Engineer: One threonine stands out on this target, a type II toxin-antitoxin system RelE/ParE family toxin: it sits on a strand where the nanobody's CDR3 loop pairs with it, backbone to backbone.

The target sequence: MAFKSVTTSYFDKKFSKLTNKNETFKRQVINKLKEIRQHPEIGEPKSHALRGLRGLHISEHFVVVYLIFKDYVIFINLDHHDKAYDPNTMKRLIRRLLEDERLLAALEISDITVDDFARFVTTVGT

The starting nanobody: EVQLVESGGGLVQAGGFLRLSCELRGSTFDNEAMAWFRQAPGKEREFVAGMGVNTEYGEFVKGRFTISRDNAKSTVYLQMSSLKPEDTAIYFCARSFSLLVSEEESQYYYWGRGTQVTVSS

Analyst: That is target T7, on the strand from K4 to T7. Nearby helices supply F15, I30, L33, K34 and R37, along with R102, A106 and I109. Numbering is sequential along each chain, and every edit is in the binder. All structures and outcomes here are computed, not measured, and may be mistaken.

Engineer: What's the binding verdict on E56D+S98P?

Analyst: Unfavorable: predicted binding is far weaker, with no reliable pose. In CDR2, E56 forms a salt bridge with target K34, which a shorter aspartate may miss. In CDR3, S98 hydrogen-bonds to target S5, and proline removes its hydroxyl while constraining the backbone.

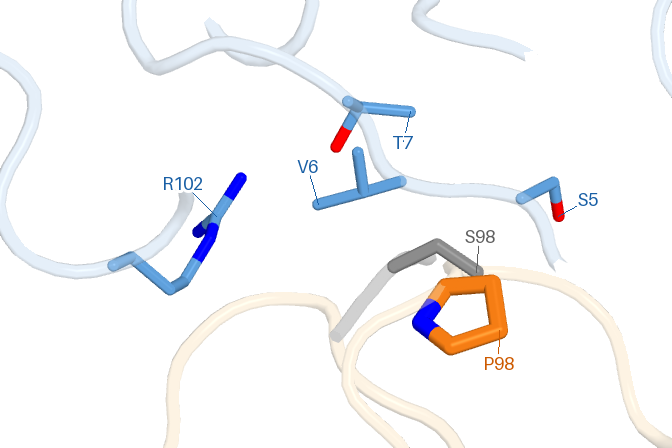
S98P beside target S5, V6 and T7, with the old side chain gray, the new one orange and target residues blue. Throughout, dashed lines are the polar contacts of just the one model drawn; the description keeps to bonds found in a majority of the models.

Engineer: Would F97V+L99R tighten or loosen the grip?

Analyst: Loosen it greatly, by prediction, leaving no trustworthy placement. CDR3's F97 rests against target V6, Y72, A106 and I109, and L99 against T7, D12 and F15. Shrinking one and charging the other probably spoils the nonpolar packing.

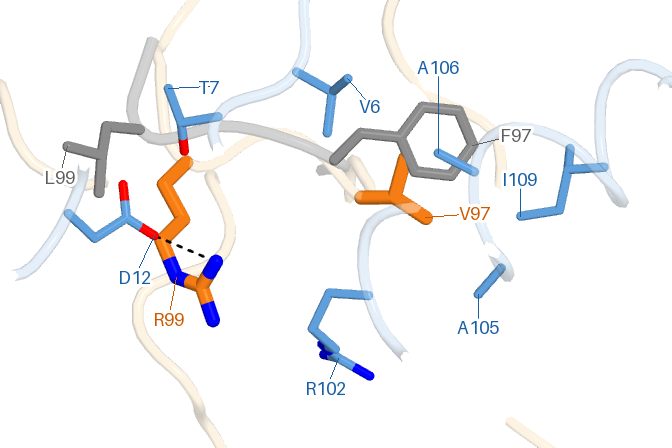
F97V+L99R with target V6, T7, D12 and I109.

Engineer: Does S98N+Q107Y give better affinity than the parent sequence has?

Analyst: No, much poorer predicted affinity, and the pose is uncertain. S98 bonds to target S5, while Q107, also in CDR3, bonds to the backbone of F3 and S5. Larger replacements may not fit along the strand.

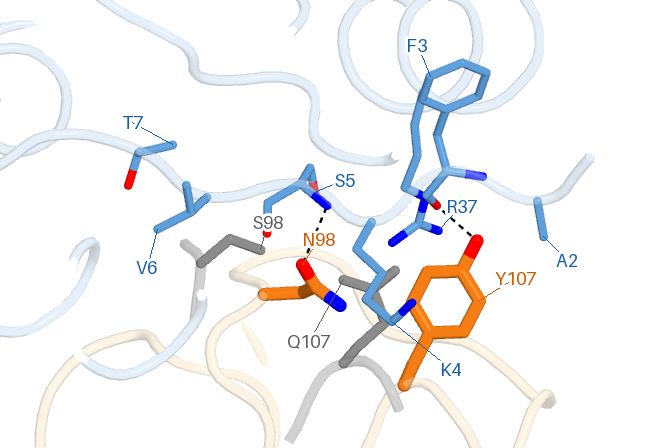
S98N+Q107Y along target F3 through T7.

Engineer: Say whether F97E+S106T raises binding.

Analyst: It doesn't; predicted binding falls steeply, without a dependable pose. Binder S106 only grazes target K4, so the likelier cause is a charge placed in F97's largely hydrophobic surroundings.

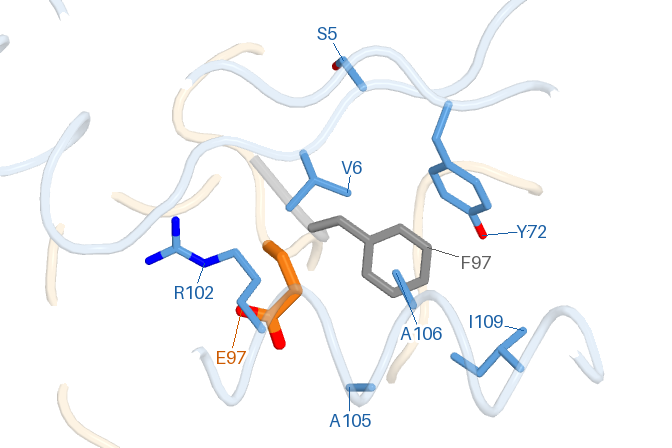
F97E, laid onto the earlier design's pose, near target V6, Y72, A106 and I109.

Engineer: If the binder carried D30N+S102E, would binding get stronger?

Analyst: Yes, it is predicted to, and this becomes the parent sequence. In CDR3, serine hardly reaches target R37, whereas glutamate forms a salt bridge with it and lies against K34. An acid plausibly suits that basic patch. Binder V101 also gains a backbone hydrogen bond to K34, while CDR1's position 30 loses its faint touch on target R102.

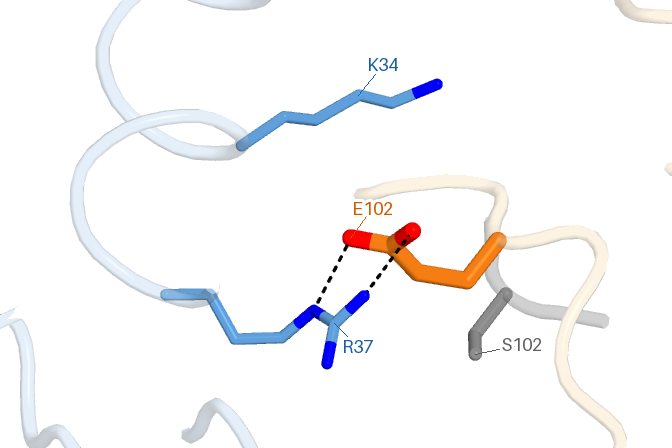
S102E beside target K34 and R37.

Engineer: Is the V53H+F97I variant worth pursuing?

Analyst: No, it is expected to bind worse. In CDR2, histidine gains a hydrogen bond to target D12 but leaves I30. Isoleucine reaches target Y72 but gives up V6 and I109. Binder L99 also loses its bond to T7, and E32 its salt bridge with target R102, so the losses seem to outweigh the gains.

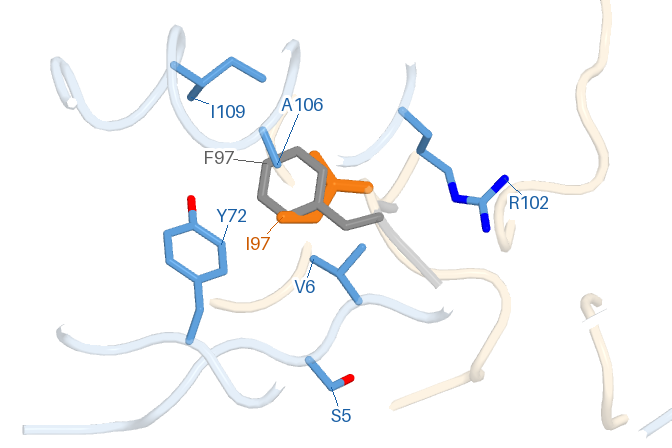
F97I with target V6, Y72, A106 and I109.

Engineer: What's the verdict on N54S+L99I?

Analyst: Favorable: stronger predicted binding, so both edits carry forward. Isoleucine keeps the backbone bond to target T7 and the packing on D12 and F15, and adds F11. CDR2's smaller serine mostly withdraws from target I30. The branched side chain may fit better, though the edits can't be separated.

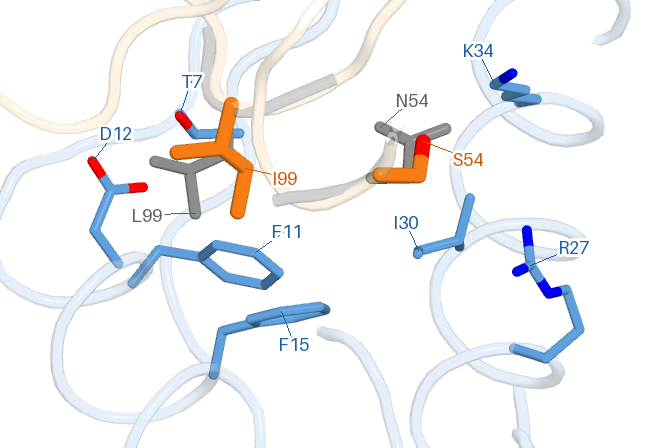
N54S+L99I with target T7, F11, F15 and I30.

Engineer: Would L100S+Y110L tighten or loosen the grip?

Analyst: Loosen it sharply, in the model. These CDR3 residues cover hydrophobic surface: L100 on target I30 and L33, Y110 on target I109. Serine only brushes the helix, leucine finds no lasting contact, and binder S98 loses its bond to S5.

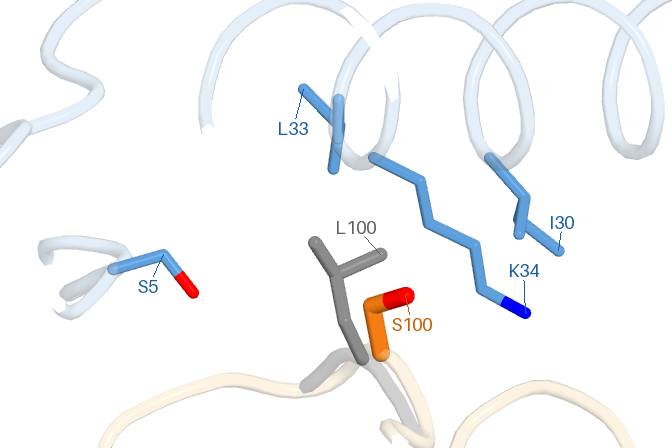
L100S near target I30, L33 and K34.

Engineer: Does V53A+Q107E give better affinity?

Analyst: No, about equal predicted affinity, so the parent sequence stays. Glutamate gains a salt bridge with target R37 but loses the backbone bond to F3. Alanine still meets target F15 and I30, without the bond to K26. These trades may cancel.

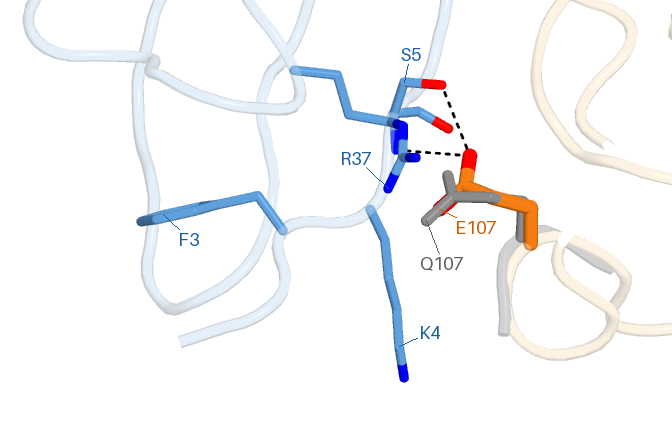
Q107E with target F3, K4, S5 and R37.

Engineer: Say whether V53A+Y109F raises binding.

Analyst: It does, by prediction, making this the parent sequence. Alanine behaves as before. In CDR3, phenylalanine keeps target K4 and I109 and adds Y72, although binder I99 loses packing on T7 and F11. Dropping the hydroxyl may let the ring settle better, but Y109F is not tested alone.

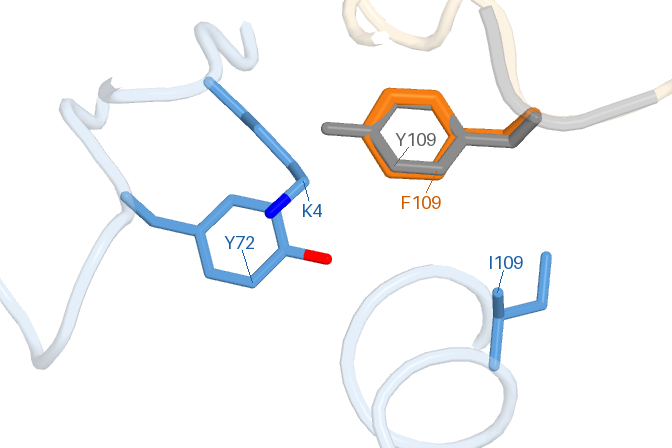
Y109F among target K4, Y72 and I109.

Engineer: With N30R+I99P, would binding get stronger?

Analyst: No, it is expected to weaken. Proline, which has no backbone NH, loses the hydrogen bond to target T7 and the packing on D12 and F15. Arginine just skims target S9. Binder N31 gains bonds to target D12 and R102, apparently too little compensation.

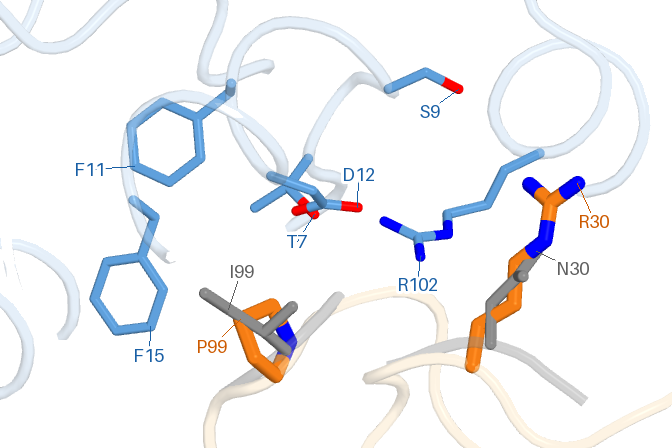
N30R+I99P near target T7, S9, D12 and F15.

Engineer: Is F97L+E104D worth pursuing?

Analyst: Not for binding; the prediction is about level, and the parent sequence stands. Leucine keeps target V6, A106 and the T7 backbone pairing, losing A105 and I109 but adding a backbone bond to R102. CDR3's shorter aspartate loses the salt bridge with target R37. Both changes seem tolerable.

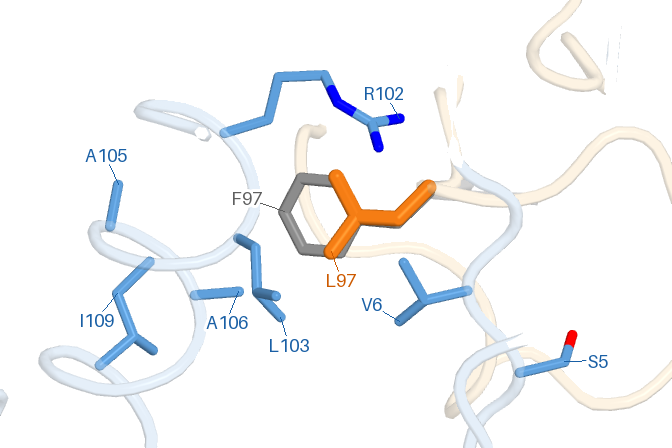
F97L with target V6, R102, A106 and I109.

Engineer: What's the verdict on F97I+E102K?

Analyst: Unfavorable: weaker predicted binding. Isoleucine retains the T7 pairing but leaves target A105, A106 and I109. Lysine bonds to target S5 and abandons K34 and R37, whose like charges probably repel it.

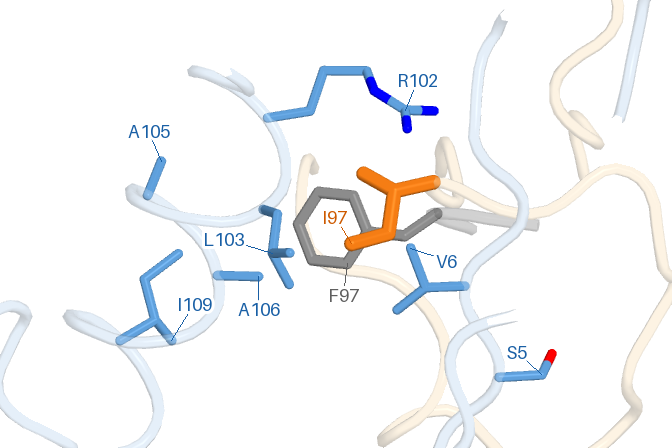
F97I with target V6, R102, L103 and A106.

Engineer: Would I99T+E102Y tighten or loosen the grip?

Analyst: Loosen it, the prediction says. Threonine keeps isoleucine's contacts but is more polar beside target F15. Tyrosine lies against target K34 and R37 and bonds to S5, yet cannot form a salt bridge. Binder E56 loses its bridge to K34 too, so weaker charge pairing may contribute.

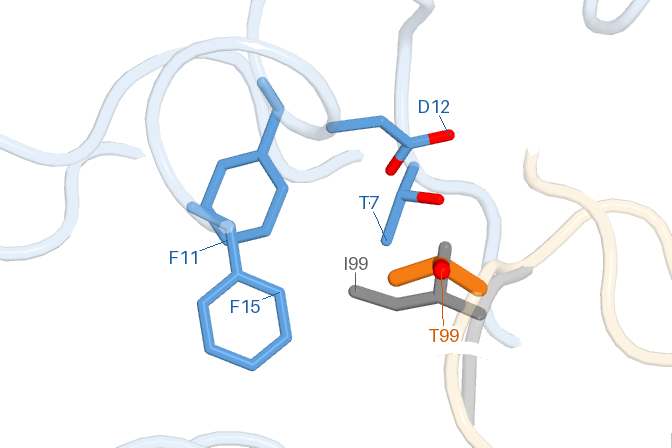
I99T near target T7, D12 and F15.

Engineer: Does S98D+Y110W give better affinity?

Analyst: No, far poorer predicted affinity. Aspartate still bonds to target S5 and adds V6 and T7, while tryptophan shifts from target I109 to A105. Binder E104, Q107 and F109 each lose a contact, hinting at a disturbed loop, but the contacts don't fully explain so large a drop.

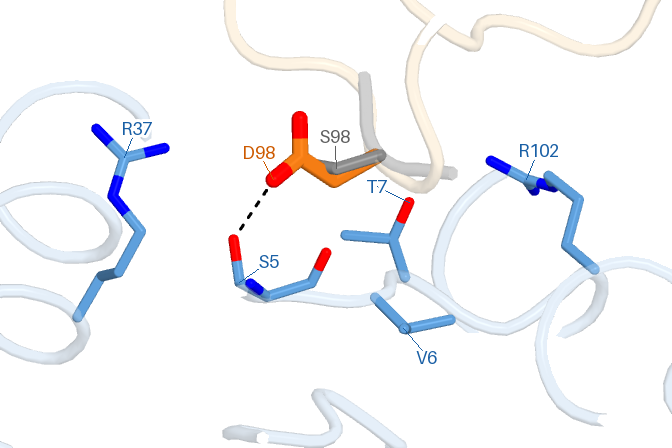
S98D beside target S5, V6 and T7.

Engineer: Say whether L100G+Y110T raises binding.

Analyst: It doesn't; modelled binding drops heavily. Glycine has no side chain to cover target L33 and K34, and threonine leaves target I109. Binder S98 again loses its bond to S5, suggesting that this packing helps hold CDR3 against the strand.

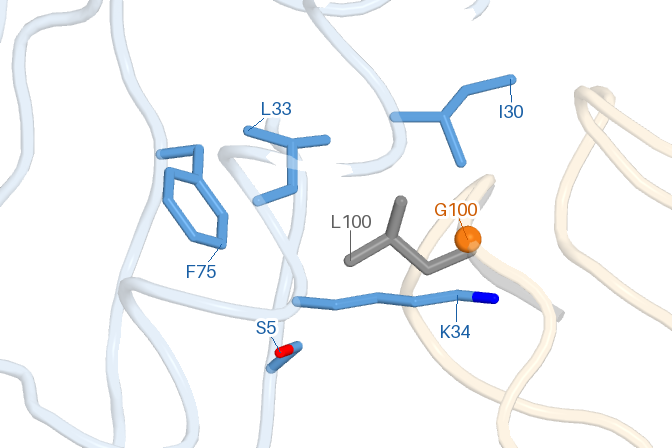
L100G near target I30, L33 and K34.

Engineer: Which design comes out best?

Analyst: The one carrying D30N+V53A+N54S+L99I+S102E+Y109F. It has a confidently modelled interface and is predicted to bind far better than the start.

Its sequence: EVQLVESGGGLVQAGGFLRLSCELRGSTFNNEAMAWFRQAPGKEREFVAGMGASTEYGEFVKGRFTISRDNAKSTVYLQMSSLKPEDTAIYFCARSFSILVEEEESQYFYWGRGTQVTVSS

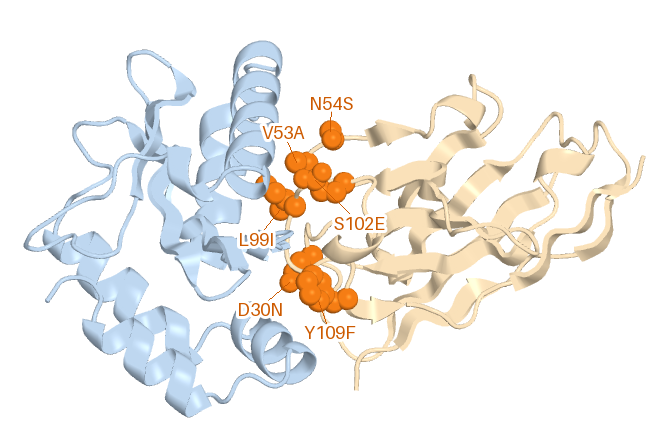
The final complex, target pale blue and binder pale orange, with side chains that differ from the start as orange spheres.

Engineer: So what does this target want from a binder?

Analyst: The predictions favor a CDR3 that hydrogen-bonds along the target's strand, through the backbone at binder 97 and 99 and through S98 and Q107. Around it they favor hydrophobic packing: phenylalanine or perhaps leucine at binder 97, isoleucine at 99, leucine at 100, phenylalanine at 109 and tyrosine at 110, with alanine sufficient at 53. Acids suit the basic patches, with binder E102 facing target R37, E56 facing R27 and K34, and E32 facing target R102.

They disfavor replacing S98, putting proline at 99, stripping down L100 or Y110, placing a charge or a beta-branched residue at 97, and giving up the acid at binder 102. Since edits always come in pairs, each single-position preference remains an inference.